# Reading the interface between a minibinder and a Fur family regulator

The binder covered a stretch of helix and loop on a Fur family transcriptional regulator from Streptomycetaceae. Small alanine side chains, exposed backbone and charged residues lay side by side there, facing two helices of an 86-residue minibinder.

Target sequence: MTTPPDDADLLGRRTAQRVTVLKALTEAHGFVSARTLHASLRASGSHIGLSTVYRTLGALAAADRADVVRTRVGERLFRHRPAAEHRHYLLCRTCGLGMPIDAEDVEFWAERITAASGFSEVEHTVELTGVCPDCRAG

Starting binder sequence: SREKRMKKKMLLEVGDAMKKVLKRKDELTPEEIEEVLRLNMRRAKFAGEEELVKAFEEALKSGPPGWREQLKRLIKMAYRAAKRVQ

A model of the two together, with the target as the first chain:
Amino acid sequence: MTTPPDDADLLGRRTAQRVTVLKALTEAHGFVSARTLHASLRASGSHIGLSTVYRTLGALAAADRADVVRTRVGERLFRHRPAAEHRHYLLCRTCGLGMPIDAEDVEFWAERITAASGFSEVEHTVELTGVCPDCRAG
Amino acid sequence: SREKRMKKKMLLEVGDAMKKVLKRKDELTPEEIEEVLRLNMRRAKFAGEEELVKAFEEALKSGPPGWREQLKRLIKMAYRAAKRVQ
């Protein structure tokens, strides 16, 4: 029962890759494909491969740290799921454009429902989907 | 205001992203550069920066031969737009 130095390096590398992918996903400010995220990472000097980006996004989604939607042609798009941040946005289901929306009334409503229900650890999202003007004009 | 700080931050991020692409232009494929251009055009659209969006559209339309100069232009425009946010 030992912890070799190489294992510590490997564990640290995987954690660093996950942090890097998560940071890039957060900075995208909306839903993005693995391909788009990989291109952004390469532009930033990262050497993380596309397959590793896919696996990391899948792991984040399985851990409820990323939301996943599919376009009409079946392409998966990912977005960071902030644990403490409200997820109030309007999403273009064609191109993945996400617009933050002001949802303070929804937050107030959600707090009232939570209080009346007696539930603890309540989480919510507000996602409106549609087609953005650019995709509609096309 | 929180909305203005968010807009300013996003425009700074656009400028930073374009600097990174310019720095690594020779390491990136045309397809990867297009992906980053489209992502940042979306950010500019969200920020309501019509002139910056037009510049992104011109860069995407022009293709690889003009990208070095277009990237320099996009960087300058993004940072100037960020400065105008009050």

All structures and outcomes here were computed, with each variant judged on its predicted interface and none measured in an experiment. Each was made from, and compared with, the best design so far.

## The middle of the second helix

With N40Y + M41R, predicted affinity was higher, and both changes were kept. Neither binder position had touched the target steadily before. Afterwards Tyr40 only grazed target Ser40, and Arg41 made no lasting contact. Elsewhere, target His29 gained packing from binder Arg43 and lost it from binder Met10. These contacts did not clearly explain the gain, and neither change could be credited alone.

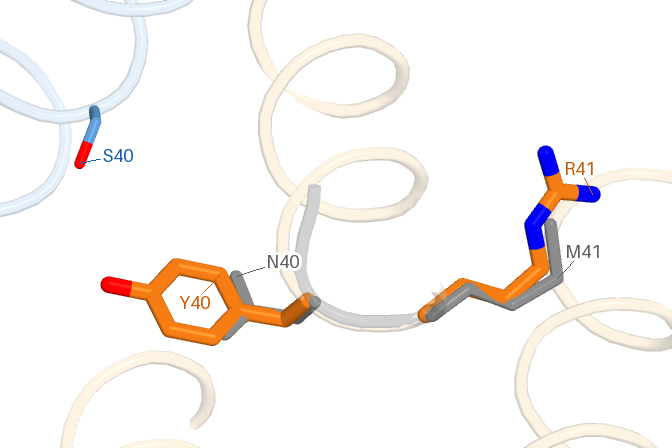
N40Y + M41R near target Ser40, with old side chains in gray, new ones in orange and target residues in blue. In every panel, a dashed line is a polar contact in that particular model; only those that persist from model to model count as bonds in the text.

R43I was expected to hurt and was set aside. Binder Arg43 had hydrogen-bonded to the backbone of target Glu27 and rested against target His29. The shorter, nonpolar isoleucine only brushed target Ala28, apparently too little compensation in this design.

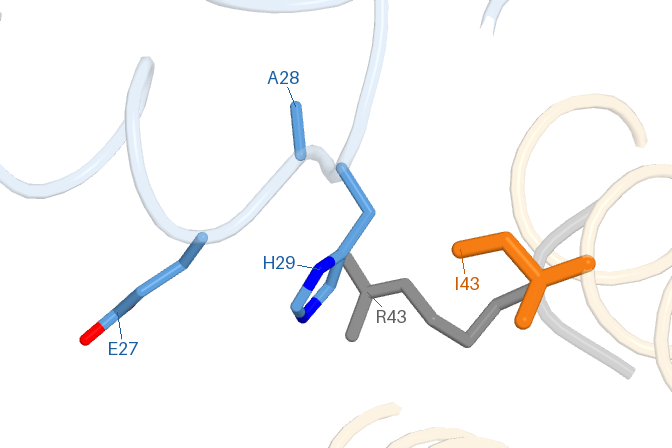
R43I beside target Glu27, Ala28 and His29.

The predicted effect of E35L was positive, and it was carried forward. Binder Glu35 had hydrogen-bonded to target Thr36 and lain against Thr36 and Ala39. Leucine gave up the bond but kept that packing and extended it to target Arg35. Nonpolar contact with the carbon-rich parts of these residues was probably worth more than the polar bond.

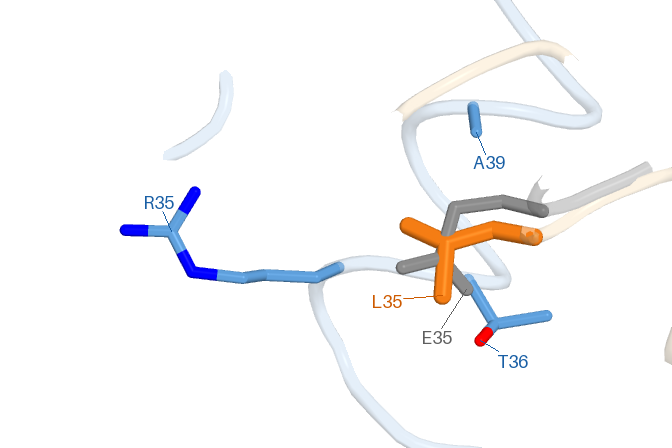
E35L with target Arg35, Thr36 and Ala39.

L35S lowered predicted affinity, so leucine stayed. Serine reached only target Thr36, leaving Arg35 and Ala39. Binder Val36 picked up target Ser40, while binder Arg42 lost target Gly30. Taken with the glutamate result, this suggested that position 35 benefited from both reach and nonpolar character.

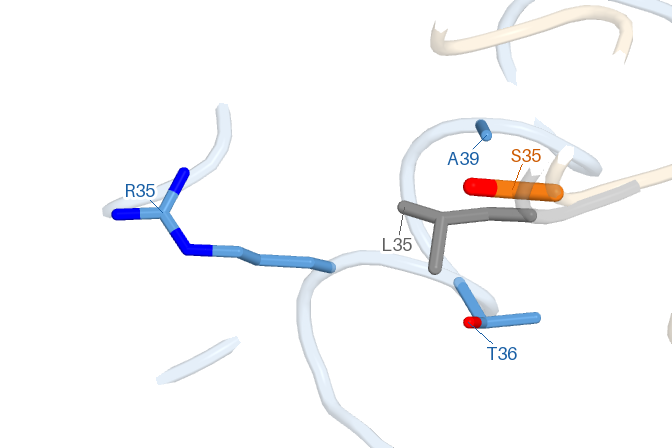
L35S with target Arg35, Thr36 and Ala39.

## Along the face of the second helix

The E32K variant was expected to be a much weaker binder and was dropped. Binder Glu32 had packed against target Ala39 and Arg42, forming a salt bridge with the arginine. The variant could not be placed reliably on the target, plausibly because lysine turned that attraction into repulsion.

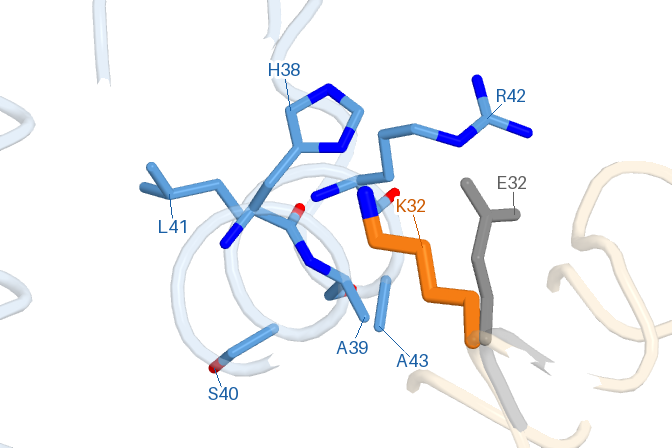
E32K laid onto the earlier design's pose, near target Ala39, Arg42 and Ala43.

R42L was far inferior by the score and was discarded. The binder's own Arg42 had hydrogen-bonded to the backbone of target Ala28, Phe31 and Gly96, while touching Gly30 and Leu97. A leucine side chain cannot donate such bonds, which may explain why no dependable binding arrangement emerged.

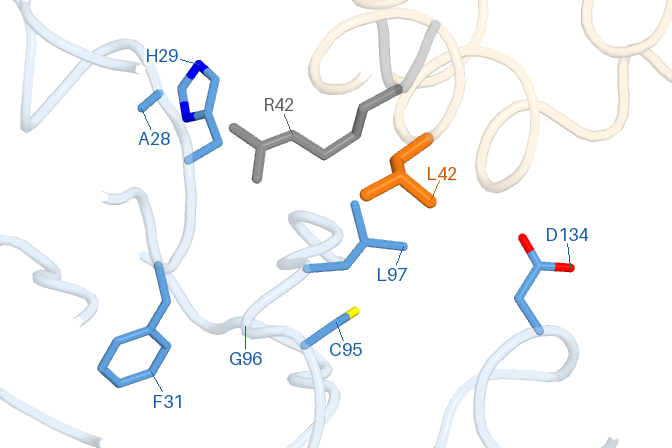
R42L among target Ala28, Phe31, Gly96 and Leu97.

For V36P + R43M, the predicted effect was strongly negative, and neither change was kept. Binder Val36 had sat on target Ala39, and binder Arg43 had engaged target Glu27 and His29. The variant's placement was uncertain. Proline tends to disrupt helices and methionine lacks arginine's hydrogen-bond donors, but their effects could not be separated.

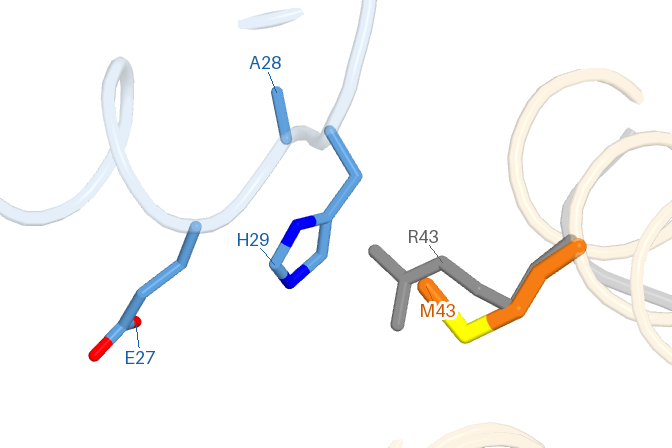
R43M overlaid on the earlier design's pose, beside target Glu27, Ala28 and His29.

E32D + L39K gave much lower predicted affinity and was rejected. No trustworthy complex was modelled. Aspartate kept the charge of binder Glu32 but may have been too short to reach target Arg42. Lysine put a charge where binder Leu39 had packed against target Thr36. Either change could have been responsible.

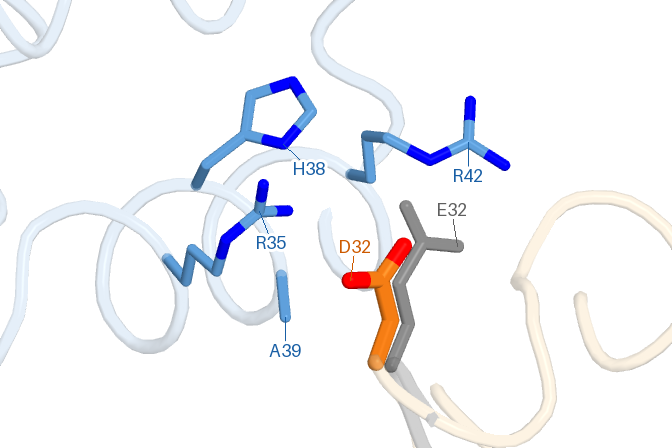
E32D laid onto the earlier design's pose, with target Arg35, His38, Ala39 and Arg42.

## Around the turn between the helices

K20Q + V36L was expected to hurt greatly and was not retained. Binder Lys20 had leaned on target Ser44, and binder Val36 on target Ala39, whereas the variant had no well-defined position. Leucine might have crowded a close fit, or glutamine might have lost lysine's packing.

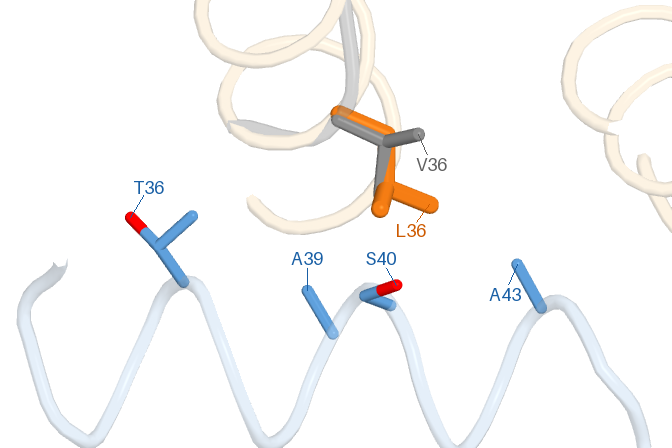
V36L overlaid on the earlier design's pose, near target Thr36, Ala39, Ser40 and Ala43.

Predicted affinity was far lower with E32L, so glutamate remained. Leucine could not form the salt bridge to target Arg42, and the binder could not be docked with confidence. Because a neutral residue also fared badly here, lost attraction seemed a better general explanation than repulsion alone.

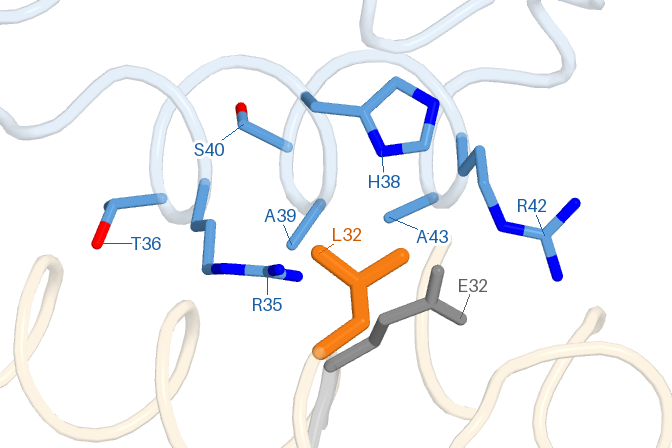
E32L laid onto the earlier design's pose, facing target Ala39 and Arg42.

R24M + L28K was much inferior by the score and was left behind. Binder Arg24 had hydrogen-bonded to the backbone of target Ala43 and touched Ala43 and Gly45. Binder Leu28, in the connecting loop, had covered target Arg42 and Ala43. The new contacts were unresolved, but removing a hydrogen-bond donor and charging a nonpolar contact were both plausible costs.

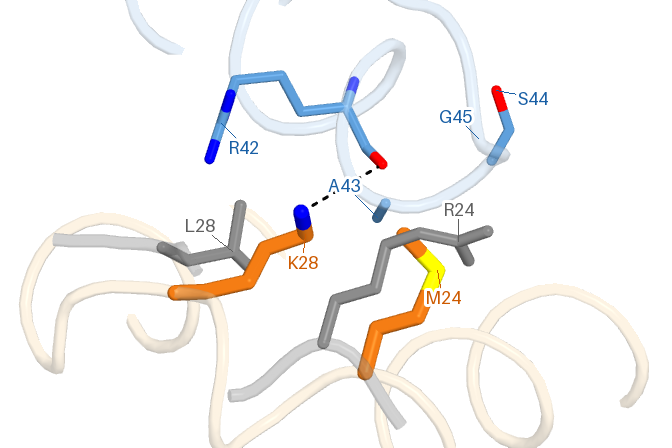
R24M + L28K with target Arg42, Ala43, Ser44 and Gly45.

E27Y had a large negative predicted effect and was not adopted. Binder Glu27 had hydrogen-bonded through its backbone to target Arg42, and tyrosine preserved that bond. The binder shifted on the target, but the local contacts did not explain the loss.

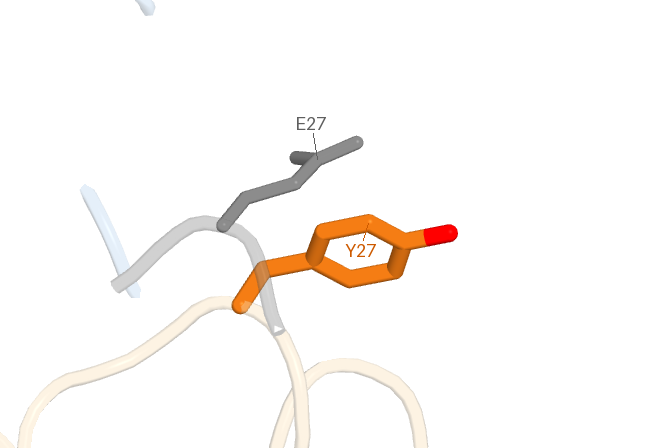
E27Y on the binder, with no target residue close enough to be drawn.

## Against the target's histidine loop

The K9Q + R42K variant was expected to be a weaker binder and was set aside. Binder position 9 made no steady contact in either form. Binder Lys42 kept the backbone hydrogen bond to target Phe31, but lost arginine's bonds to Ala28 and Gly96 and its packing against Gly30 and Leu97. Lysine's compact tip probably could not span the same backbone groups, although K9Q may also have contributed.

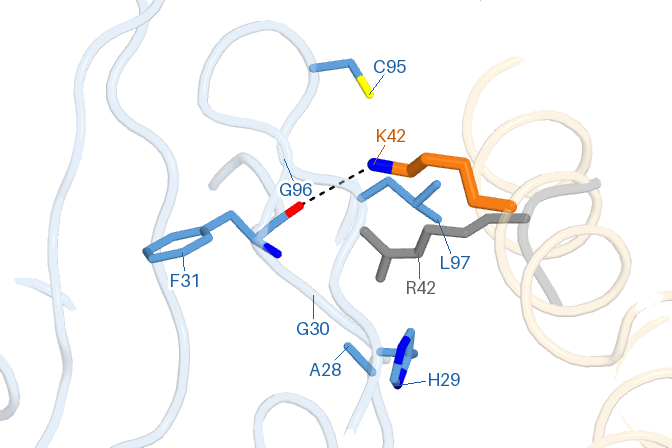
R42K among target Ala28, Gly30, Phe31, Gly96 and Leu97.

R42M sharply lowered predicted affinity, and arginine stayed. Methionine is long and flexible, but could not reproduce the hydrogen bonds to target Ala28, Phe31 and Gly96, and no reliable placement was found. As with leucine, nonpolar bulk appeared insufficient here.

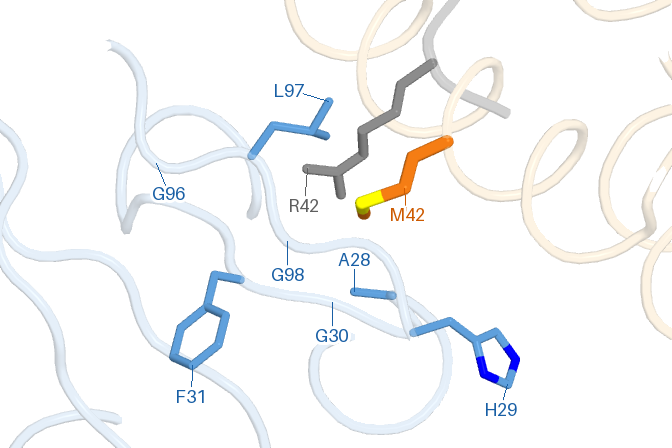
R42M near target Ala28, Gly30, Phe31, Gly96 and Leu97.

R43I, now made in the design carrying Leu35, was expected to help and was kept. Isoleucine gave up the bond to the backbone of target Glu27 but packed against target Ala28 as well as His29. Binder Leu39 also reached target Ala28, and binder Glu13 regained the hydrogen bond to target His29 seen in the starting design.

The same change had been unfavorable before E35L. Leu35 may have seated the helix so that isoleucine could pack more closely, though variation between predictions could also have played a part.

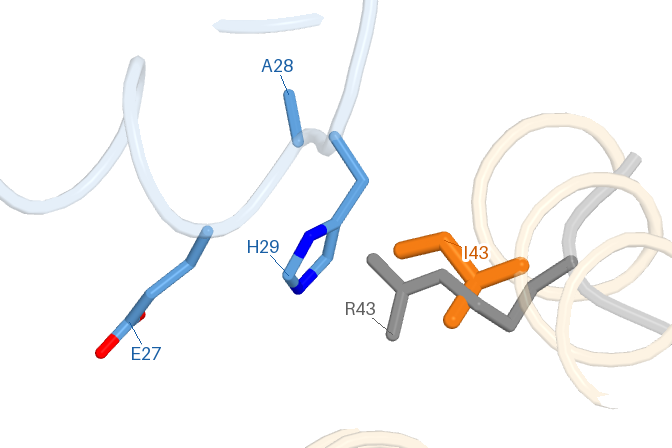
R43I with target Glu27, Ala28 and His29.

## Side chains on the target's helical surface

K20L was far inferior by the score, so lysine was retained. Binder Lys20 had rested on target Ser44, and with leucine the complex became uncertain. Lysine's length or charge may have suited this end of the target helix, but the modest contact did not account for so large a loss.

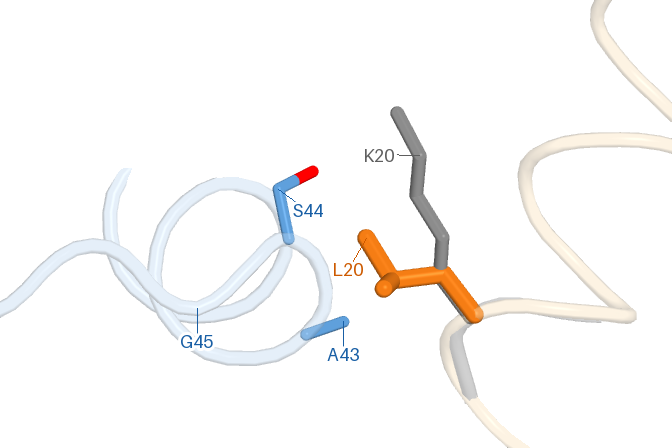
K20L laid onto the earlier design's pose, beside target Ala43, Ser44 and Gly45.

L39I was expected to give a much weaker binder and was dropped. Binder Leu39 had contacted target Ala28 and Thr36, while the variant found no dependable orientation. Isoleucine is the same size but branches nearer the backbone, so shape probably mattered as well as hydrophobicity.

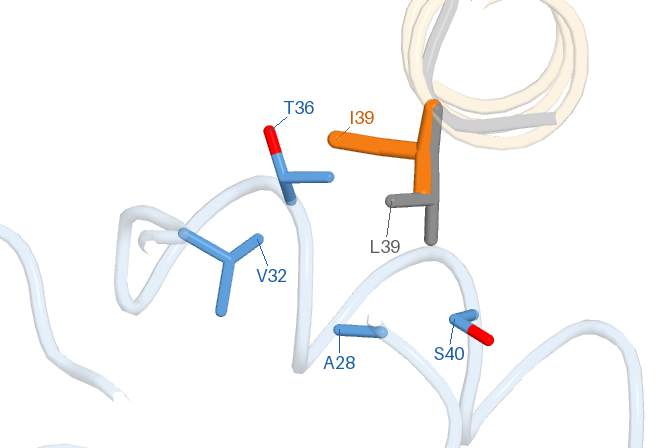
L39I overlaid on the earlier design's pose, with target Ala28, Val32, Thr36 and Ser40.

## The whole interface

The best design overall carried E35L + N40Y + M41R + R43I. Its predicted affinity was far higher than that of the starting design, and its interface was modelled with confidence.

Final binder sequence: SREKRMKKKMLLEVGDAMKKVLKRKDELTPEEIELVLRLYRRIAKFAGEEELVKAFEEALKSGPPGWREQLKRLIKMAYRAAKRVQ

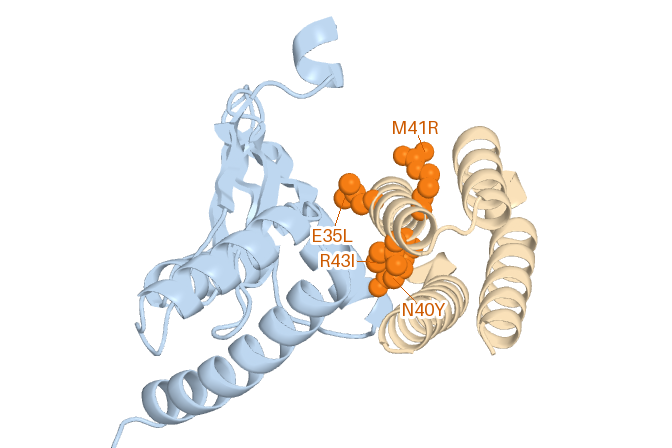
The final complex, with the target in pale blue, the binder in pale orange and side chains that differ from the start as orange spheres.

In this model, binder Glu31 formed a salt bridge with target Arg35, and binder Met10 and Phe46 joined Ile43 around target His29. Binder Arg42 still bonded to the backbone of target Ala28 and Phe31, but no longer contacted Gly96 or Leu97.

The predictions favored a nonpolar strip on the binder's second helix, held by polar anchors. The anchors were glutamate at position 32, facing target Arg42, and arginine at position 42, donating hydrogen bonds to the target backbone. Along the strip, they favored leucine at 35 and 39 and, with Leu35 present, isoleucine at 43, covering target Ala28, His29, Thr36 and Ala39. Lysine remained the preferred residue at binder position 20. Binder Arg24, Leu28 and Val36 also seemed worth preserving, though they were changed only in pairs.

The predictions disfavored making either anchor nonpolar, reversing the charge at 32, shrinking Leu35 to serine, and placing leucine at 20, tyrosine at 27 or isoleucine at 39. Added hydrophobicity was expected to help only where the new side chain fitted the target surface beneath it.